Side-chain changes in an antibody Fv against ribosomal RNA large subunit methyltransferase H

A surface crowded with acidic and basic side chains poses a chemical problem: a binder must make up for the water it displaces without pressing like charges together. The site examined here, on ribosomal RNA large subunit methyltransferase H from unclassified Gemmatimonadota, spread such charges across helices, strands and loops, with a few nonpolar residues among them.

Target sequence: MRYHVVALGGKRSRMKSAALRAACDEYLTRIRHYAKIEEQEGTVTRIPEKSRVIALTARGEGWSSLQLAELVGRWEMEGRDVTFVIGDAEGLPADVLDRAERRWSLGPLTLPHEIARVVLYEQLYRAHTIRRGEKYHRG

Starting Fv: VH: QVQLQESGPGLVKPSQTLSLTCSFSGFSLIRRSNLVGWIRQPSGKGLEWLAHIDSEDDKYYNPSLKSRLTISKDTSKNQVSLKITSVTAADTAVYFCARLLRTGMIFDSWGQGTLVTVSS VL: DIQMTQSTSSLSASVGDRVTITCRASQSVIIELNWYQQKPGKAVKLLIYWISNLESGVPSRFSGSGSGTDYTLTISSLQQEDFATYFCQQSLGLPLTFGQGTKLEIK

The predicted pose of the binder on its target:
Amino acid sequence: MRYHVVALGGKRSRMKSAALRAACDEYLTRIRHYAKIEEQEGTVTRIPEKSRVIALTARGEGWSSLQLAELVGRWEMEGRDVTFVIGDAEGLPADVLDRAERRWSLGPLTLPHEIARVVLYEQLYRAHTIRRGEKYHRG
Amino acid sequence: QVQLQESGPGLVKPSQTLSLTCSFSGFSLIRRSNLVGWIRQPSGKGLEWLAHIDSEDDKYYNPSLKSRLTISKDTSKNQVSLKITSVTAADTAVYFCARLLRTGMIFDSWGQGTLVTVSS
Amino acid sequence: DIQMTQSTSSLSASVGDRVTITCRASQSVIIELNWYQQKPGKAVKLLIYWISNLESGVPSRFSGSGSGTDYTLTISSLQQEDFATYFCQQSLGLPLTFGQGTKLEIK
Repeated sequence: MRYHVVALGGKRSRMKSAALRAACDEYLTRIRHYAKIEEQEGTVTRIPEKSRVIALTARGEGWSSLQLAELVGRWEMEGRDVTFVIGDAEGLPADVLDRAERRWSLGPLTLPHEIARVVLYEQLYRAHTIRRGEKYHRG
Repeated sequence: QVQLQESGPGLVKPSQTLSLTCSFSGFSLIRRSNLVGWIRQPSGKGLEWLAHIDSEDDKYYNPSLKSRLTISKDTSKNQVSLKITSVTAADTAVYFCARLLRTGMIFDSWGQGTLVTVSS
Repeated sequence: DIQMTQSTSSLSASVGDRVTITCRASQSVIIELNWYQQKPGKAVKLLIYWISNLESGVPSRFSGSGSGTDYTLTISSLQQEDFATYFCQQSLGLPLTFGQGTKLEIK
């Protein structure tokens, strides 16, 4: 099982903050201890055809960190690649929403795409630590 | 408006193959958001998922019956078919086809069902 | 496989009653819990998806709740047309599985 993270929106999806880029890179390095993960910026054509699509949207399902850990365990058992899609300022295209097996909200707040990406990576790392009983998650 | 209708033989003899067809309108298997599945219900009993098929011809079967099931589609005719081989009296049930939505794997629209009786 | 259990197979109630139907999963289904209604001789109807979201056209007297392994369907004020069999269903994983059903009958 491999993670794909696809940030839609071309140049607007590029991370401009050096601090936020460094935070993403730190969590990507940690996640790579547990799983393969690829980050891509571009269009819907970057989404692998056979992957499980999770659309990140403020109007999606609210998951706790423990629930995400349970989902991660299920995804690992099933073996399909998992693609998280982050929309641009105009949201997610209809064809992404049509393909999405899940719509996931990172919380009730509106987050800029750079912050949302940091949160996504931190939560993926946290989910893997929960599954292994590591001390990172304390709740 | 989404509609599905099952057609089948009504009566099938033991050991024969049961063939069912689902004809639908108001949606298409061209779009990835739509899947079609088969569910059955023996008299006075619960619902049992049998199989489903997606727009990319990926097929999913209930493991308890997998060796006996074959699902197929004809996208241009808006039809999905199910075959069950080597039937017994335990296969007597009402058979439903339903639209299964990719987001959430929810059966949002069902056919009226067709009764199939396995009897000698 | 994830088993769904509706321990009550039949429930008697009167019009106007508040009715609660329960469903237990053999493991957490996270949010992937749906409810369906079946009347004799009729197509099955989706009522609630993802624990608590009402399907379009479903009366607001229906509500769903639950977490972990325990889920409930509530009808706040039972109407004549609500006498039916109710099924829960998990969609977290294959095989997709249903509860055995709870038949709601006139008292």

All structures and binding outcomes were computed by a predictive model, and none was measured. Antibody residues are marked VH or VL and numbered sequentially along each chain. Each variant was made from the best design up to that point, called the parent sequence.

The first variant combined VH Ile30Ser and Arg32Tyr in CDR-H1. The starting Fv could not be placed reliably on the target, so neither original residue had assignable contacts. Predicted binding was weaker. The variant's placement was also uncertain, leaving the loss unexplained.

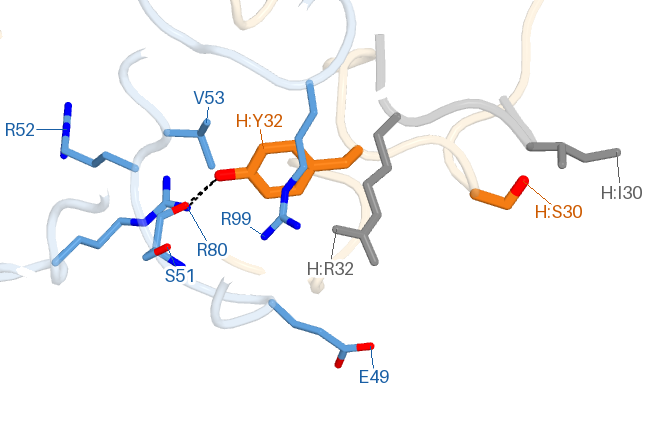
VH Ile30Ser and Arg32Tyr are shown with old side chains in gray, new ones in orange and target residues, including Glu49, Arg52 and Arg99, in blue. Here and below, any dashes link polar atoms that lie close in one sampled model; the text follows the consensus of the predictions, so the two can differ.

VH Asp58Trp replaced a small CDR-H2 acid, whose partners were likewise undefined, with a bulky aromatic residue. The change was computed to be unfavorable, and no dependable binding geometry emerged to show why.

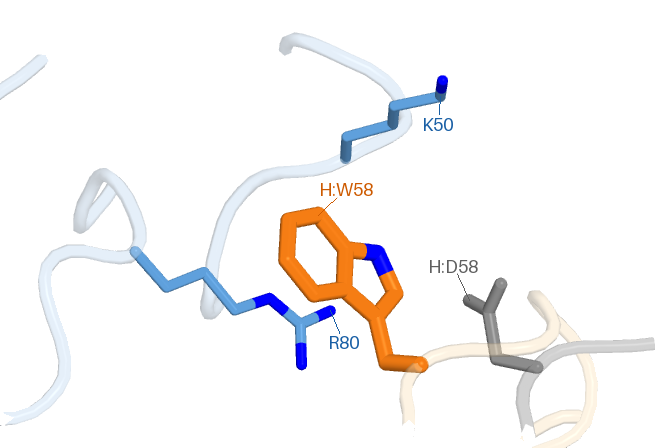
VH Asp58Trp is shown with target Lys50 and Arg80.

VL Ser28Arg and Glu32Tyr made CDR-L1 more positive at two positions with no established contacts. The pair was predicted to be tolerated, scoring about level with the parent sequence. The complex remained ill defined, and neither change was kept.

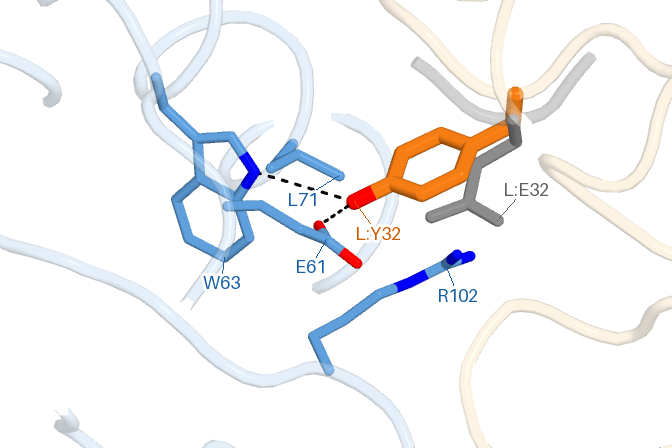
VL Glu32Tyr is shown with target Glu61, Trp63, Leu71 and Arg102.

VH Arg32Tyr was then tested alone, with the arginine's partners still unknown. It scored below the parent sequence. No contacts could be assigned, but the tyrosine was evidently costly even without the change at VH position 30.

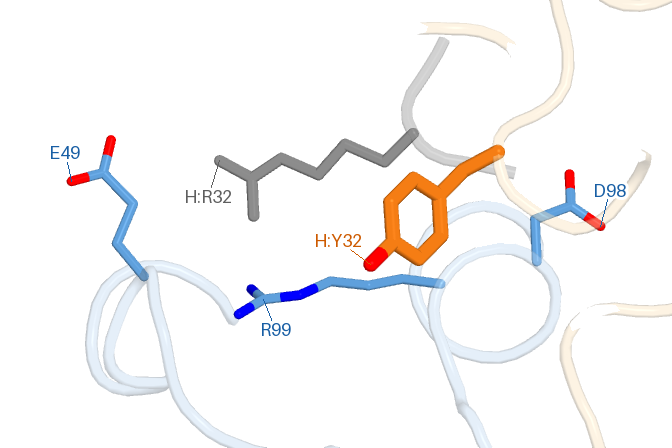
VH Arg32Tyr is shown with target Glu49, Asp98 and Arg99.

VL Leu92Ile moved the branch point of a CDR-L3 side chain that had no defined contacts. Predicted binding was stronger, and the change was carried forward. The Fv now took a definite position, with the isoleucine against target Arg74. Branching nearer the backbone may have given a better fit to this helical arginine's aliphatic stem.

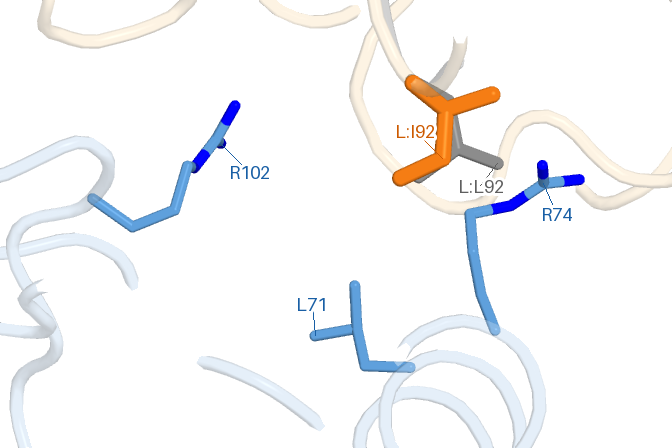
VL Leu92Ile is shown with target Leu71, Arg74 and Arg102.

VH Thr103Leu in CDR-H3 was paired with VL Trp50Lys in CDR-L2. The threonine had hydrogen-bonded to the backbone of target Ala100 and rested on target Arg103, while the tryptophan lay against target Glu61. The pair gave a predicted gain and entered the parent sequence. The leucine gave up the hydrogen bond but covered both target Arg102 and Arg103, and the lysine kept contact with target Glu61 while adding a salt bridge to it. VL Ile31 lost contact with target Trp63. Broader packing, the new charge pair or both could account for the gain.

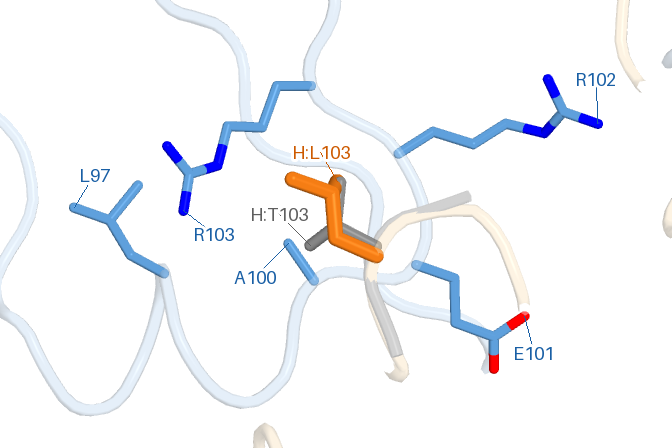
VH Thr103Leu is shown with target Ala100, Glu101, Arg102 and Arg103.

VL Ile92Thr put a smaller, polar residue where isoleucine met target Arg74. The result was a predicted loss. Threonine only grazed target Arg74, Glu78 and Arg102, and a new contact between VL Ile2 and target Arg74 did not compensate. Given the earlier result with leucine, this position appeared to need both nonpolar bulk and isoleucine's shape.

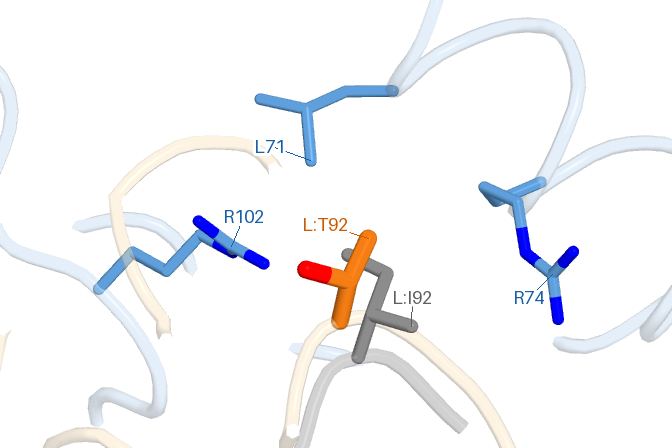
VL Ile92Thr is shown with target Leu71, Arg74 and Arg102.

VH Arg31Tyr replaced a CDR-H1 arginine that formed a salt bridge with target Asp98. Predicted binding was much weaker, and the Fv no longer had a reliable placement. Neutral tyrosine cannot supply that charge pair, which probably helped anchor VH.

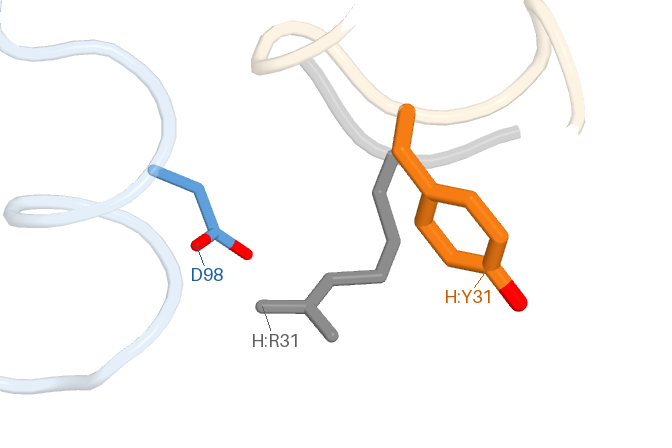
VH Arg31Tyr is shown with target Asp98.

VL Ile31Arg and Leu94Gly altered an isoleucine lying against target Glu61 and a CDR-L3 leucine that only brushed target Arg74. Together they were predicted to be severely damaging. The complex was too uncertain to reveal new contacts. Lost nonpolar packing or a loop loosened by glycine could each have contributed.

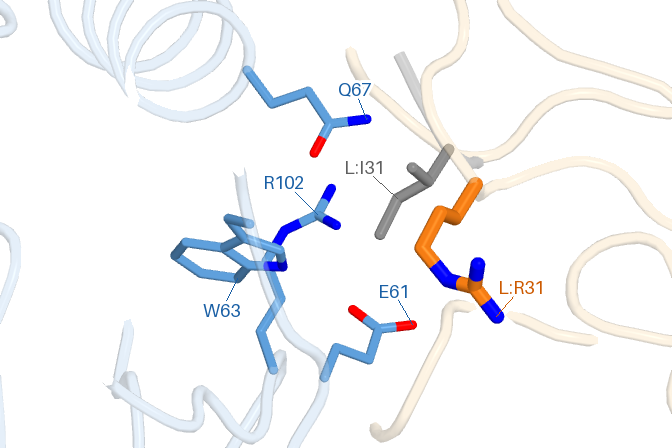
VL Ile31Arg is shown with target Glu61, Trp63, Gln67 and Arg102.

VL Ile31Arg was also combined with VH Asp58Tyr, replacing the isoleucine on target Glu61 and an aspartate salt-bridged to target Lys50. This variant scored below the parent sequence. The arginine hydrogen-bonded to the backbone of target Gly62, whereas the tyrosine found no lasting partner. The new bond presumably did not repay the lost packing and salt bridge, although the two changes could not be judged separately.

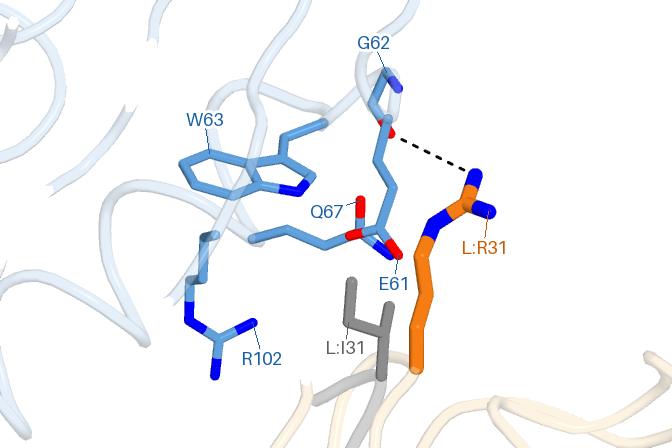
VL Ile31Arg is shown with target Glu61, Gly62 and Trp63.

VL Ile31Leu exchanged the same isoleucine on target Glu61 for its isomer. The change was computed to be favorable and was retained. Leucine kept that contact, while the backbone of VL Ile30 gained a hydrogen bond to target Arg102. A small adjustment of the loop may have allowed this bond and outweighed a new approach between the positive charges of VL Lys50 and target Arg102.

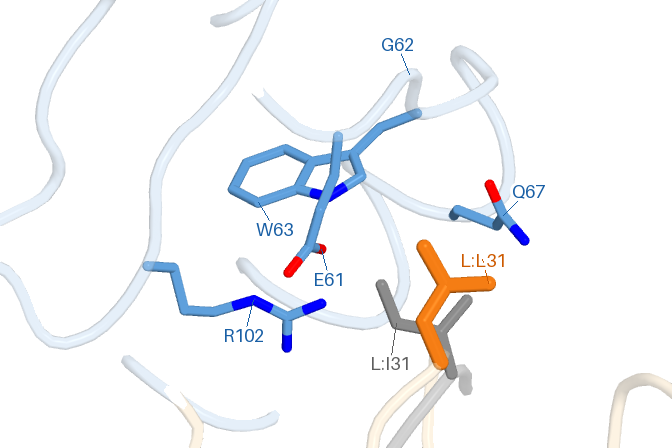
VL Ile31Leu is shown with target Glu61, Trp63 and Arg102.

VH Arg32Glu reversed the charge of a residue that formed a salt bridge with target Glu49 and lay against target Asp98 and the like-charged Arg99. Predicted binding was weaker. The glutamate preserved the packing and paired with target Arg99, but the bridge to target Glu49 was gone. Reaching that loop acid apparently mattered more than relieving the repulsion.

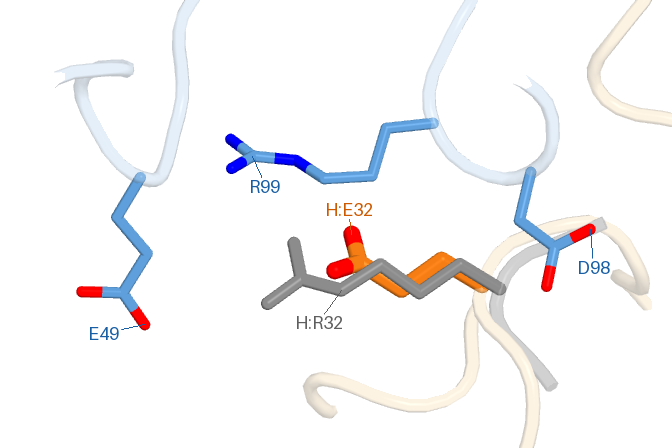
VH Arg32Glu is shown with target Glu49, Asp98 and Arg99.

VH Leu103Phe introduced a ring where leucine spanned the target's strand residues Arg102 and Arg103. A predicted loss followed. Phenylalanine retained only the contact with target Arg103, suggesting that a rigid, flat side chain fitted this surface less well.

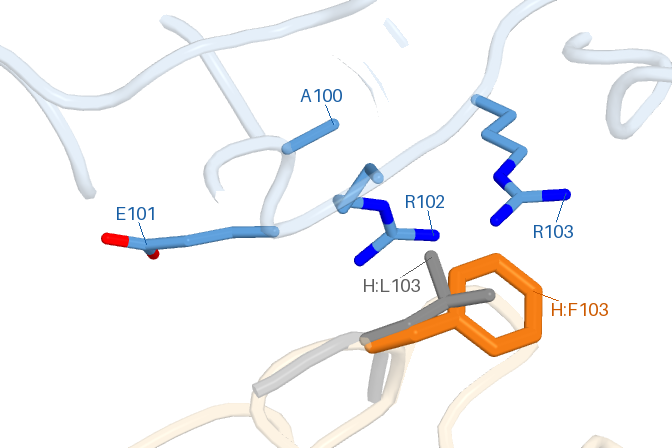
VH Leu103Phe is shown with target Ala100, Glu101, Arg102 and Arg103.

VL Gln27Trp and Ile30Trp enlarged two CDR-L1 residues. The glutamine had hydrogen-bonded to target Arg74, and the isoleucine had sat on target Gln67, Glu70 and Leu71 with its backbone bonded to target Arg102. The variant scored far below the parent sequence. VL Trp27 made no persistent contact. VL Trp30 extended its packing to target Trp63 and Arg102 and hydrogen-bonded to the backbone of target Gln67, but both original hydrogen bonds disappeared, and VH Arg102 lost its packing on target Ala100 and Glu101. The added bulk may have shifted the Fv at the expense of CDR-H3.

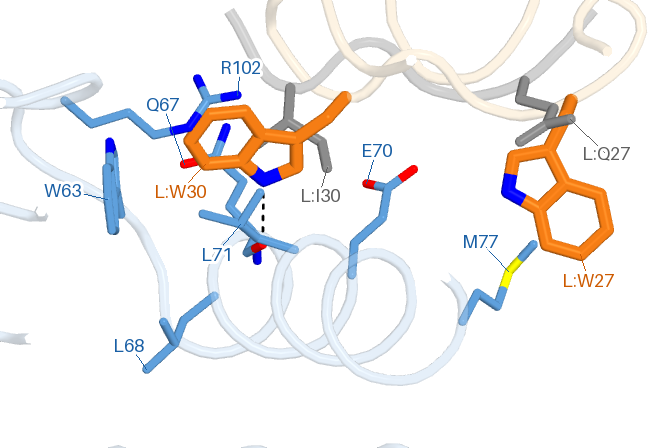
VL Gln27Trp and Ile30Trp are shown with target Trp63, Gln67, Glu70, Leu71 and Arg102.

VH Leu103Trp and VL Ile92Trp replaced the leucine on target Arg102 and Arg103 and the isoleucine on target Arg74. The combination was computed to be highly unfavorable, and no trustworthy arrangement of the complex remained. Crowding by either indole was a plausible cause.

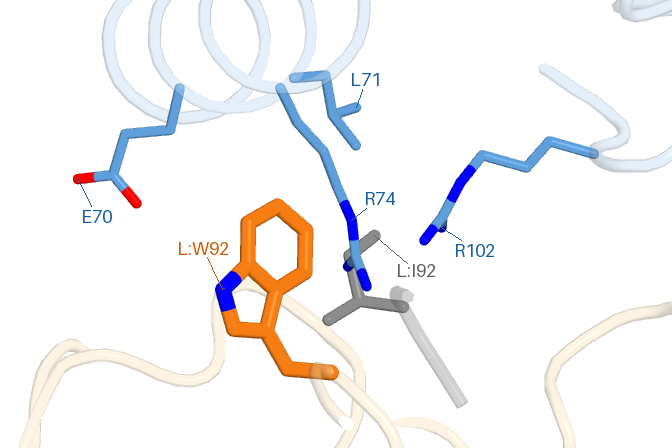
VL Ile92Trp is shown with target Glu70, Leu71, Arg74 and Arg102.

VL Ile30Leu reshaped the side chain resting on the target's helical Gln67, Glu70 and Leu71. It was predicted to be damaging. Leucine kept those partners and the backbone hydrogen bond to target Arg102, so the contacts did not explain the loss.

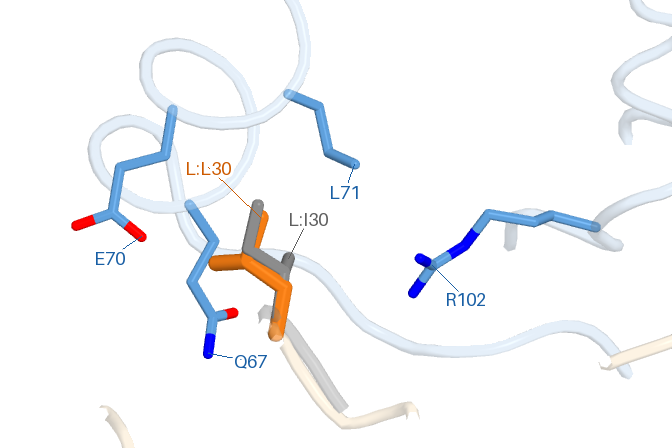
VL Ile30Leu is shown with target Gln67, Glu70, Leu71 and Arg102.

VL Leu31Ile and Glu32Asp restored the earlier isoleucine and shortened the neighboring acid. The leucine had touched target Glu61, and the glutamate had packed and formed a salt bridge with target Arg102 while lying near the like-charged target Glu61. The pair was predicted to be advantageous and was kept. VL Ile31 now lay on target Trp63, and VL Asp32 held the salt bridge without approaching target Glu61, although VL Ile30 lost its backbone hydrogen bond. Reduced repulsion was a likely contributor, but the aspartate was never tested alongside VL Leu31.

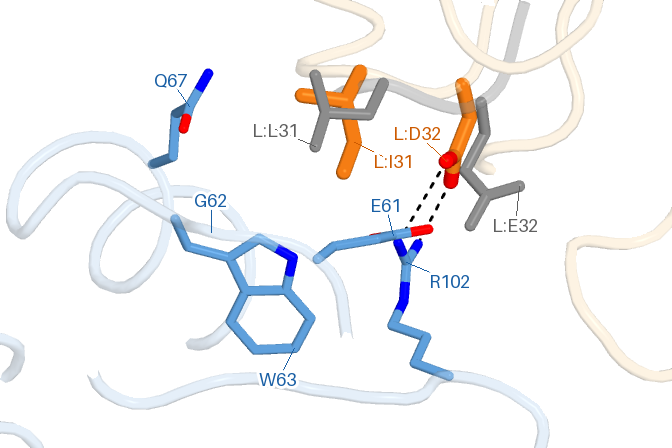
VL Leu31Ile and Glu32Asp are shown with target Glu61, Trp63 and Arg102.

This variant was the best overall, with a confidently modelled interface and much stronger predicted binding than the starting Fv. Its net changes were VH Thr103Leu and VL Glu32Asp, Trp50Lys and Leu92Ile.

Final Fv: VH: QVQLQESGPGLVKPSQTLSLTCSFSGFSLIRRSNLVGWIRQPSGKGLEWLAHIDSEDDKYYNPSLKSRLTISKDTSKNQVSLKITSVTAADTAVYFCARLLRLGMIFDSWGQGTLVTVSS VL: DIQMTQSTSSLSASVGDRVTITCRASQSVIIDLNWYQQKPGKAVKLLIYKISNLESGVPSRFSGSGSGTDYTLTISSLQQEDFATYFCQQSIGLPLTFGQGTKLEIK

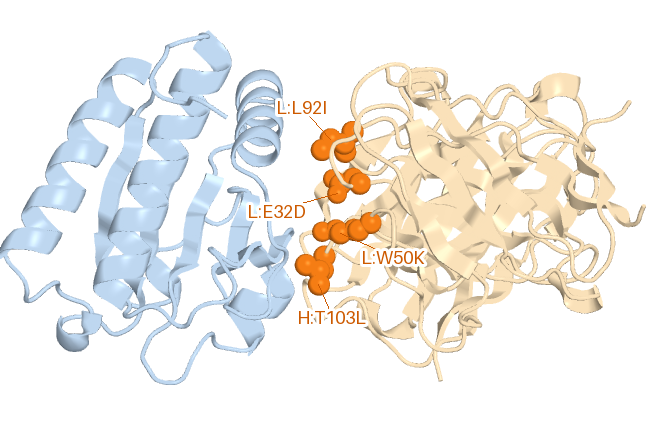
The final complex is shown with the target in pale blue, the Fv in pale orange and side chains that differ from the start as orange spheres.

Against this target, the predictions favored matched charges around compact aliphatic contacts. Single changes supported arginines at VH 31 and 32, facing target Asp98 and Glu49, respectively. The salt bridges from VH Asp58 to target Lys50, VL Asp32 to target Arg102 and VL Lys50 to target Glu61 fitted the same pattern on less direct evidence. The preferred packing residues were leucine at VH 103 across target Arg102 and Arg103, isoleucine at VL 92 on target Arg74, and isoleucine at VL 30 on target Gln67, Glu70 and Leu71, with leucine or isoleucine at VL 31. The best model also held hydrogen bonds from VL Gln27 and Ser28 to target Arg74 and Glu70, and backbone bonds from VH Ser33 and Gly104 to target Asp98 and Glu101. The predictions disfavored removing or reversing the VH charges, placing threonine at VL 92, and introducing bulky aromatic rings where smaller aliphatic side chains already fitted.